# Substitutions in a minibinder against a GIY-YIG domain-containing protein

The target is a GIY-YIG domain-containing protein.

Target sequence: MKPGFIYIVTNKNNTALYIGVTSKLPTRILEHKKKKFKNSFTAKYNLDKLVYWESIQDIGDAIGREKQLKGGSRQKKLDLINSINPDWNDLYESILSVMDL

Starting binder sequence: QDRIFPVADLVRLVREFYGEEIAERFREFARRADAELARGEDATGSLEDDRAFDAAMAIVERLD

Folding the sequences together gives this model.
Amino acid sequence: MKPGFIYIVTNKNNTALYIGVTSKLPTRILEHKKKKFKNSFTAKYNLDKLVYWESIQDIGDAIGREKQLKGGSRQKKLDLINSINPDWNDLYESILSVMDL
Amino acid sequence: QDRIFPVADLVRLVREFYGEEIAERFREFARRADAELARGEDATGSLEDDRAFDAAMAIVERLD
Repeated sequence: MKPGFIYIVTNKNNTALYIGVTSKLPTRILEHKKKKFKNSFTAKYNLDKLVYWESIQDIGDAIGREKQLKGGSRQKKLDLINSINPDWNDLYESILSVMDL
Repeated sequence: QDRIFPVADLVRLVREFYGEEIAERFREFARRADAELARGEDATGSLEDDRAFDAAMAIVERLD
């Protein structure tokens, strides 16, 4: 079984959120930062600051977690971010260190 | 040679290399996320949306 990740990226003003699921978190965040897809939503809205992530032991269980977050309010997502990252720092460099990359 | 790929061109190439189902998933994901953000809502991507994103990135890497 491969681990999975759920993550939240935002813009510099912290006004728009994207919640994603992936098996390759550092790579996916770098792809968001590179903005290879012209006129895509991540490029259009500059959603490239990683403000939250969690590992999920089985990527299959990430479906349930994503559904839970999708069904929840924006405030629930804000509370989640604030619980681990109250300063809304970009966590990208920290995940490179934690994941030994 | 263009190193930045419009979403519409990627949809066409994903259809050509990965088939209609994955291409439609990618197109719907991109369209839905843009519409959600334009309305001031949070956008989300499922695991299936992530797989479609991977297909599009694989094409970008083949053409770069």

All structures and binding outcomes described here are computed predictions, not measurements.

## Step 1: I4S

I4S, in the binder's N-terminal loop, ranks far worse than the starting design. The isoleucine rests against target K38, whereas the serine variant cannot be placed reliably on the target. Serine offers less nonpolar surface, which may matter in this sequence context, but the cause is uncertain. The starting design is kept.

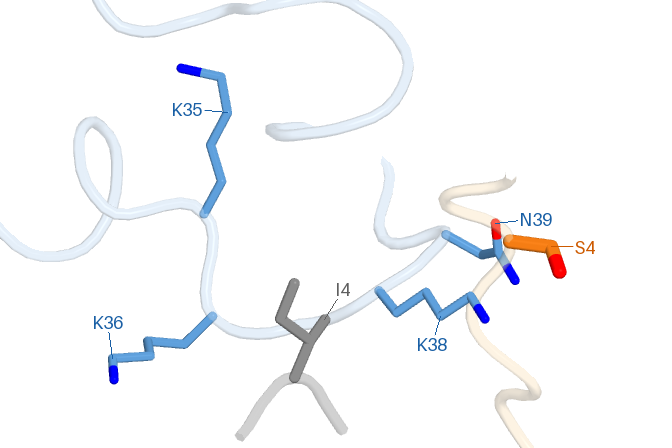
I4S overlaid on the earlier pose near target K36 and K38, with the old side chain gray, the new one orange and target residues blue. Each close-up shows one of several predicted models, with close polar atoms joined by dashes; some don't hold up in repeat predictions, and the text doesn't count them.

## Step 2: F29S

Computed binding goes down with F29S, in the binder's second helix. The phenylalanine lies against target Y18 and F41, while serine makes no lasting contact. This aromatic patch probably needs a large nonpolar partner, and F29 stays.

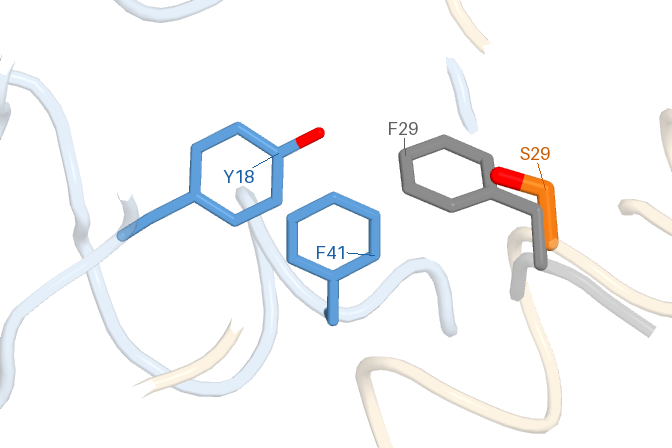
F29S beside target Y18 and F41.

## Step 3: F53W

F53W, in the binder's third helix, ranks far better than the start. Tryptophan keeps the phenylalanine's contacts with target R28, E31 and F37, reaches H32 and T42, and hydrogen-bonds to E31. Its larger ring system and NH donor plausibly suit this partly aromatic, partly charged site. Elsewhere, binder R3 and M57 gain contacts with target K36, although binder D34 loses its bond to target Y45 and binder V60 leaves target F37. This becomes the best design so far.

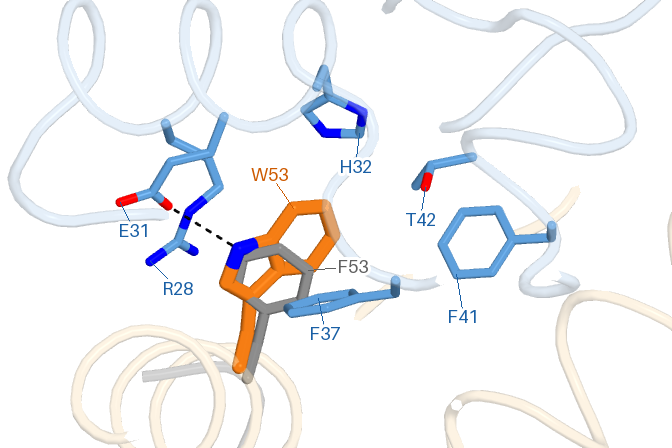
F53W among target R28, E31, H32, F37 and T42.

## Step 4: F5E + D50H

The pair F5E + D50H scores far below the best design so far and is dropped. In the binder's N-terminal loop, F5 pairs its backbone with target K36 and K38. In the third helix, binder D50 touches target V21, hydrogen-bonds to T22 and forms a salt bridge with R28. The variant has no dependable binding geometry. Removing the charge opposite the arginine may contribute, but the two effects cannot be separated.

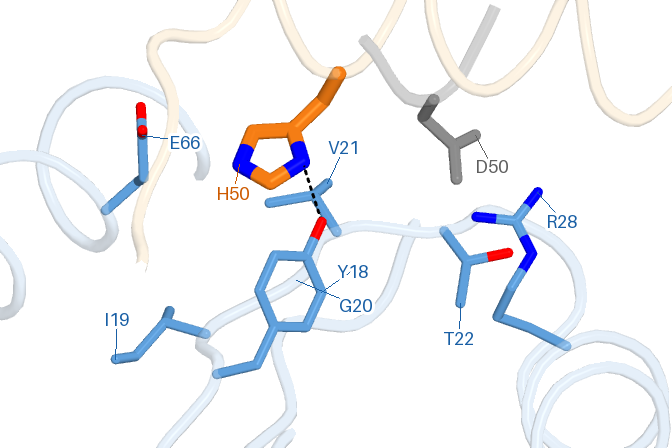
D50H near target V21, T22 and R28.

## Step 5: D2H + D34N

Together, D2H + D34N are predicted to destabilize the complex greatly. Binder D2, near the N-terminus, has a salt bridge with target K36, which histidine only grazes. Binder D34, in the second helix, has one with target K44, whereas asparagine lies against target F41. Less negative charge near these lysines could explain the result, though neither substitution is tested alone. Both aspartates remain.

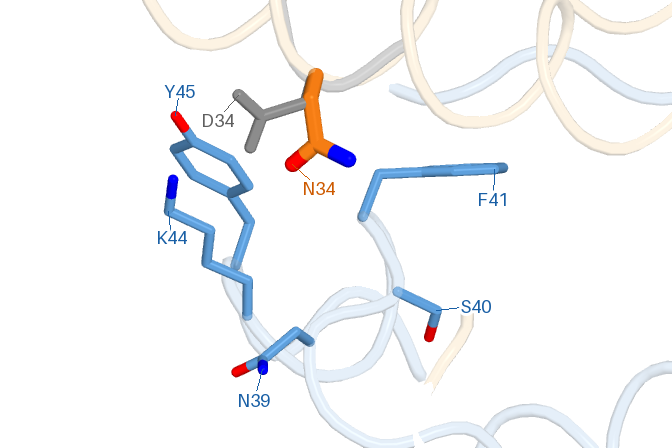
D34N beside target F41, K44 and Y45.

## Step 6: V7N

With V7N in the binder's first helix, computed binding falls sharply. Valine sits against target S40, while asparagine only brushes target N39. The neighboring loop also loosens: binder R3 and F5 lose backbone hydrogen bonds to target K36, and binder I4 leaves target K38. Valine, which is retained, may therefore help position that loop.

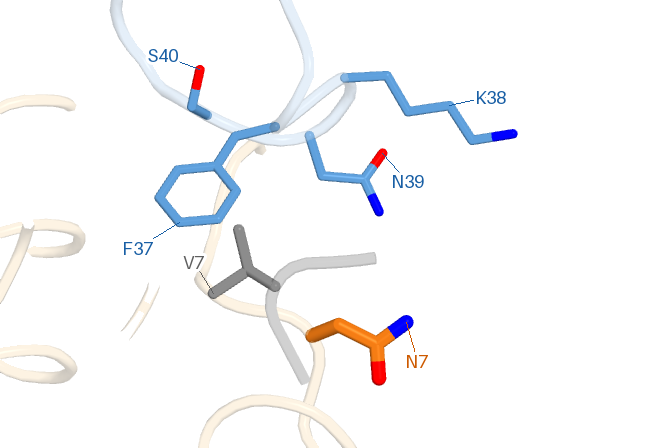
V7N near target K38, N39 and S40.

## Step 7: R3W

R3W, in the binder's N-terminal loop, is predicted to be very harmful. The backbone hydrogen bond to target K36 gives way to a marginal contact, and binder W53 no longer nestles against target E31 and T42. Since the lost bond involves the backbone, the side chain may act indirectly through the loop's shape. R3 is kept.

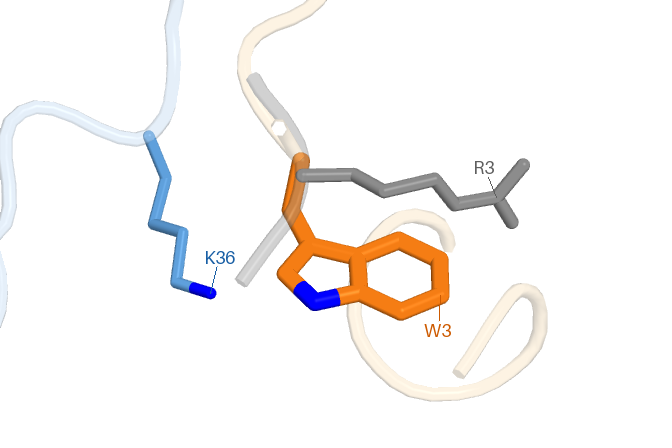
R3W beside target K36.

## Step 8: R3I + A38D

R3I + A38D ranks far worse than the best design so far. Like tryptophan, isoleucine at binder position 3 loses the backbone bond to target K36. At the end of the binder's second helix, A38 hardly reaches target Y45, whereas aspartate hydrogen-bonds to it and forms a salt bridge with target K44. These added contacts do not rescue the pair, and neither substitution is carried forward.

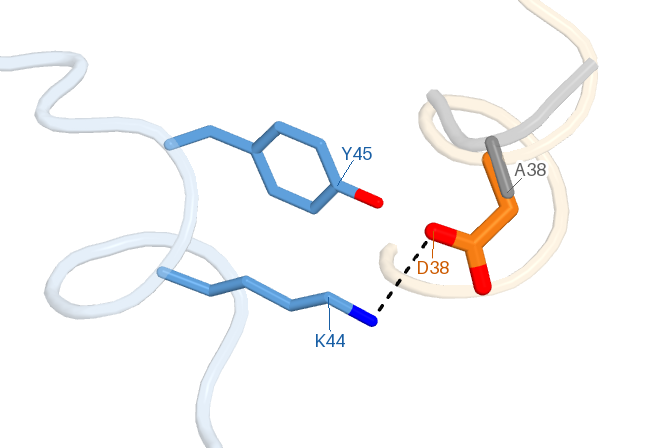
A38D next to target K44 and Y45.

## Step 9: D54W

A large drop in computed binding follows D54W, in the binder's third helix. Although close to the like charge of target E31, the aspartate forms salt bridges with target K24 and R28. No trustworthy arrangement emerges with tryptophan, which removes the charge and may crowd the site. The substitution is discarded.

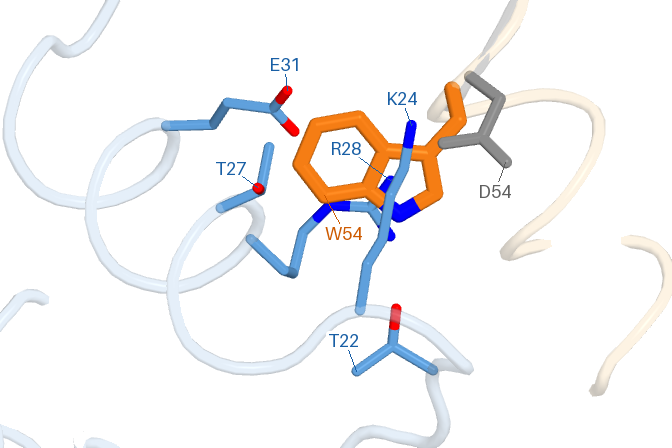
D54W overlaid on the earlier pose, with target K24, R28 and E31.

## Step 10: D42P

D42P, in the loop leading into the binder's strand, scores far below the best design so far. The aspartate touches target L17 and I19 and forms salt bridges with target R74 and K77. The proline variant cannot be positioned with confidence. Lost charge pairing is a likely reason, perhaps compounded by a restricted backbone, and D42 stays.

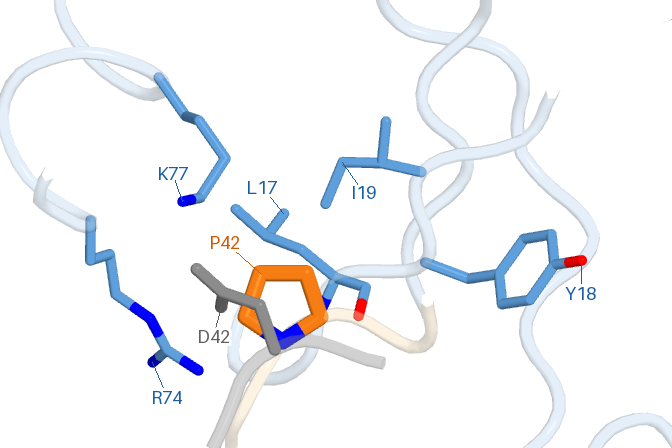
D42P overlaid on the earlier pose, with target L17, I19, R74 and K77.

## Step 11: D2W + D42Y

The loop substitutions D2W + D42Y are predicted to be strongly destabilizing. Neutral aromatic residues replace the aspartates that pair with target K36 and with target R74 and K77, and the binder's placement becomes uncertain. The result fits a preference for negative charge at binder position 42, although D2W may also contribute. Neither is adopted.

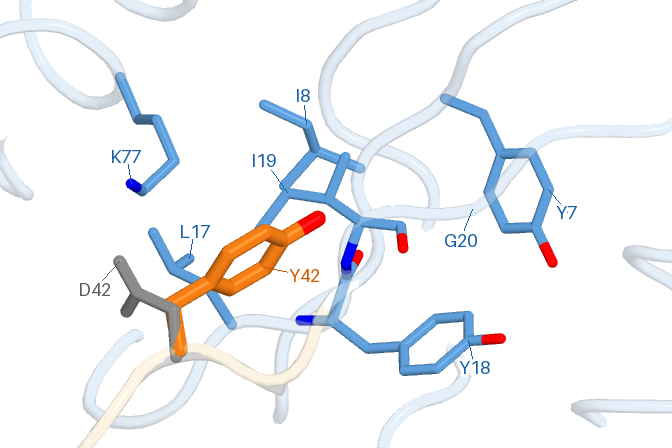
D42Y overlaid on the earlier pose, near target L17, I19 and K77.

## Step 12: I4S + F5Y

Computed binding goes up with I4S + F5Y, both in the binder's N-terminal loop. Serine touches target K36 as well as K38, the isoleucine's partner, and tyrosine preserves the backbone pairing with both lysines. Binder P6 now meets target K38, binder A30 meets target F41, and binder D34 trades its salt bridge with target K44 for a hydrogen bond to target S40. Binder V7 and W53 lose contact with target S40 and T42, respectively.

These shifts suggest that the interface settles a little differently. I4S alone ranks far worse in step 1, so its effect seems to depend on context, which here includes both Y5 and W53. The pair joins F53W in the best design so far.

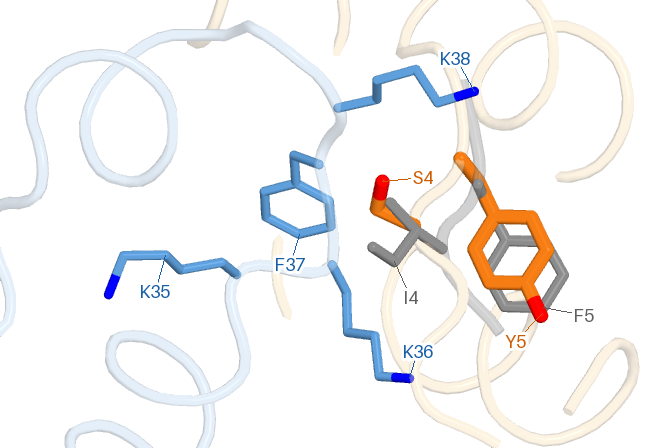
I4S + F5Y alongside target K36, F37 and K38.

## Step 13: T44S

T44S, in the binder's strand, is predicted to be harmless, ranking about level with the best design so far. Serine keeps the contact with target I19 and the hydrogen bond to target E66, but no longer touches target K70. The threonine's methyl group thus appears dispensable. With no clear gain, T44 is retained.

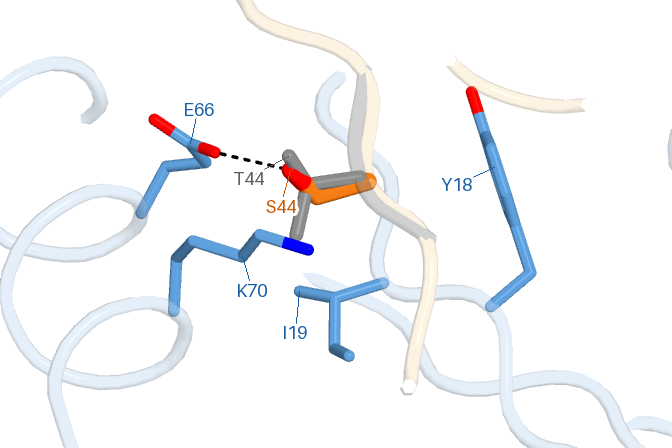
T44S near target I19, E66 and K70.

## Step 14: D54V + M57I

D54V + M57I, in the binder's third helix, ranks far worse and is set aside. Binder D54 pairs with target R28, and binder M57 lies across target E31, K36 and F37; the variant yields no reliable complex. As in step 9, losing the aspartate may be costly, but branched isoleucine could also fit less well than flexible methionine.

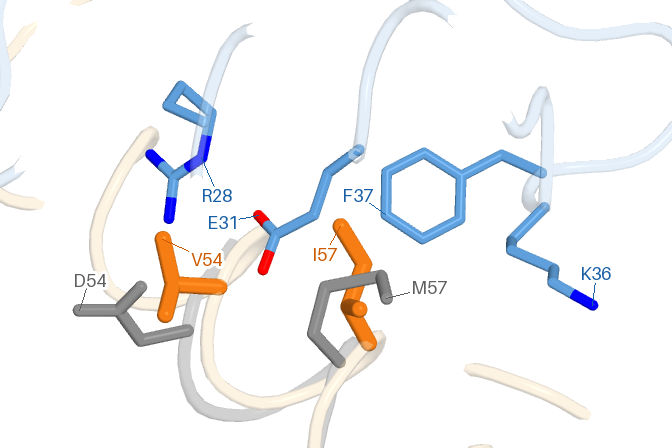
D54V + M57I overlaid on the earlier pose, with target R28, E31, K36 and F37.

## Step 15: G45P

Computed binding drops steeply with G45P, in the binder's strand. Glycine forms backbone hydrogen bonds with target I19 and V21, whereas proline merely leans on target Y18 and I19. Binder D50 also loses contact with target V21. Proline lacks a backbone NH and probably interrupts the strand pairing, so G45 remains.

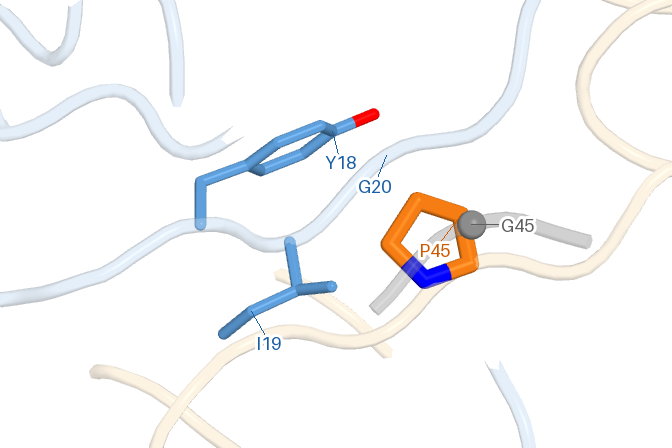
G45P against target Y18, I19 and G20.

## Step 16: A43I + V60D

A43I + V60D is predicted to be very harmful and is not kept. In the binder's strand, A43 pairs its backbone with target L17 and I19, while V60 in its third helix touches target K36. The variant's binding mode is unresolved. Extra bulk on the strand or a charge in place of a nonpolar contact could each be responsible.

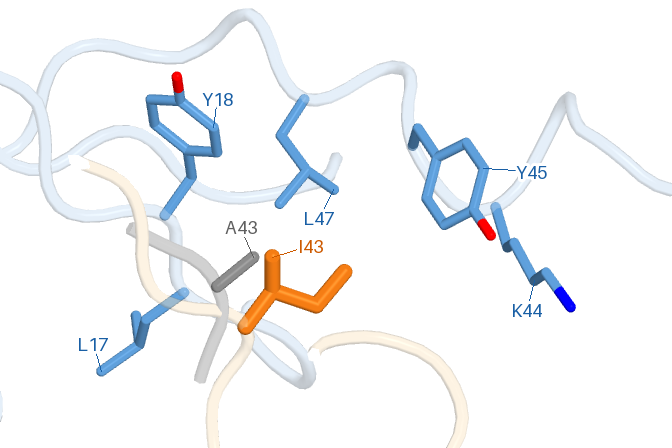
A43I near target L17, Y18, Y45 and L47.

## The resulting design and the target's preferences

The best design overall carries I4S + F5Y + F53W and ranks far better than the start.

Final binder sequence: QDRSYPVADLVRLVREFYGEEIAERFREFARRADAELARGEDATGSLEDDRAWDAAMAIVERLD

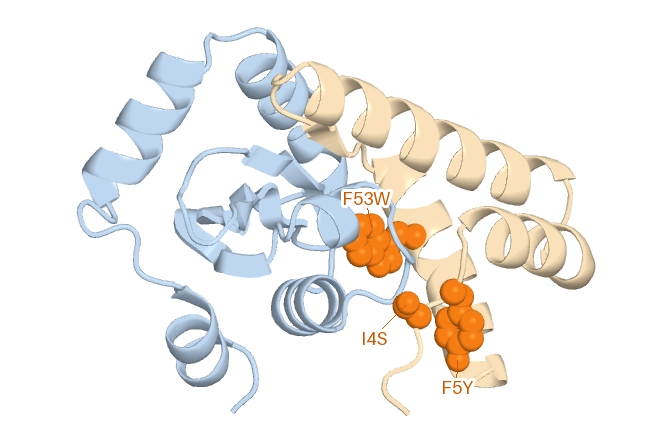
The whole final complex, with the target pale blue, the binder pale orange and side chains that differ from the start as orange spheres.

The predictions favor a short binder strand at positions 43 to 45 that pairs with the backbone of target L17, I19 and V21. Alanine and glycine suit its ends, with threonine or serine between them facing target E66. Nonpolar side chains cover the target's aromatic surfaces: binder F29, A30, A33 and L37 meet target F41, while binder L10, F26, A56 and M57 meet target F37. Tryptophan at position 53 gives the clearest individual predicted gain, combining broad packing with a hydrogen bond to target E31.

Aspartates are favored opposite the target's basic residues, with binder D42 facing R74 and K77, and binder D54 and, less certainly, D50 facing R28. Along target K36 and K38, the preferred binder loop has R3 and the S4 and Y5 pair, followed by V7 in the first helix.

The predictions argue against proline at binder positions 42 and 45, replacing the paired aspartates with neutral residues, and putting small polar side chains at positions 7 and 29 or bulky nonpolar ones at position 3.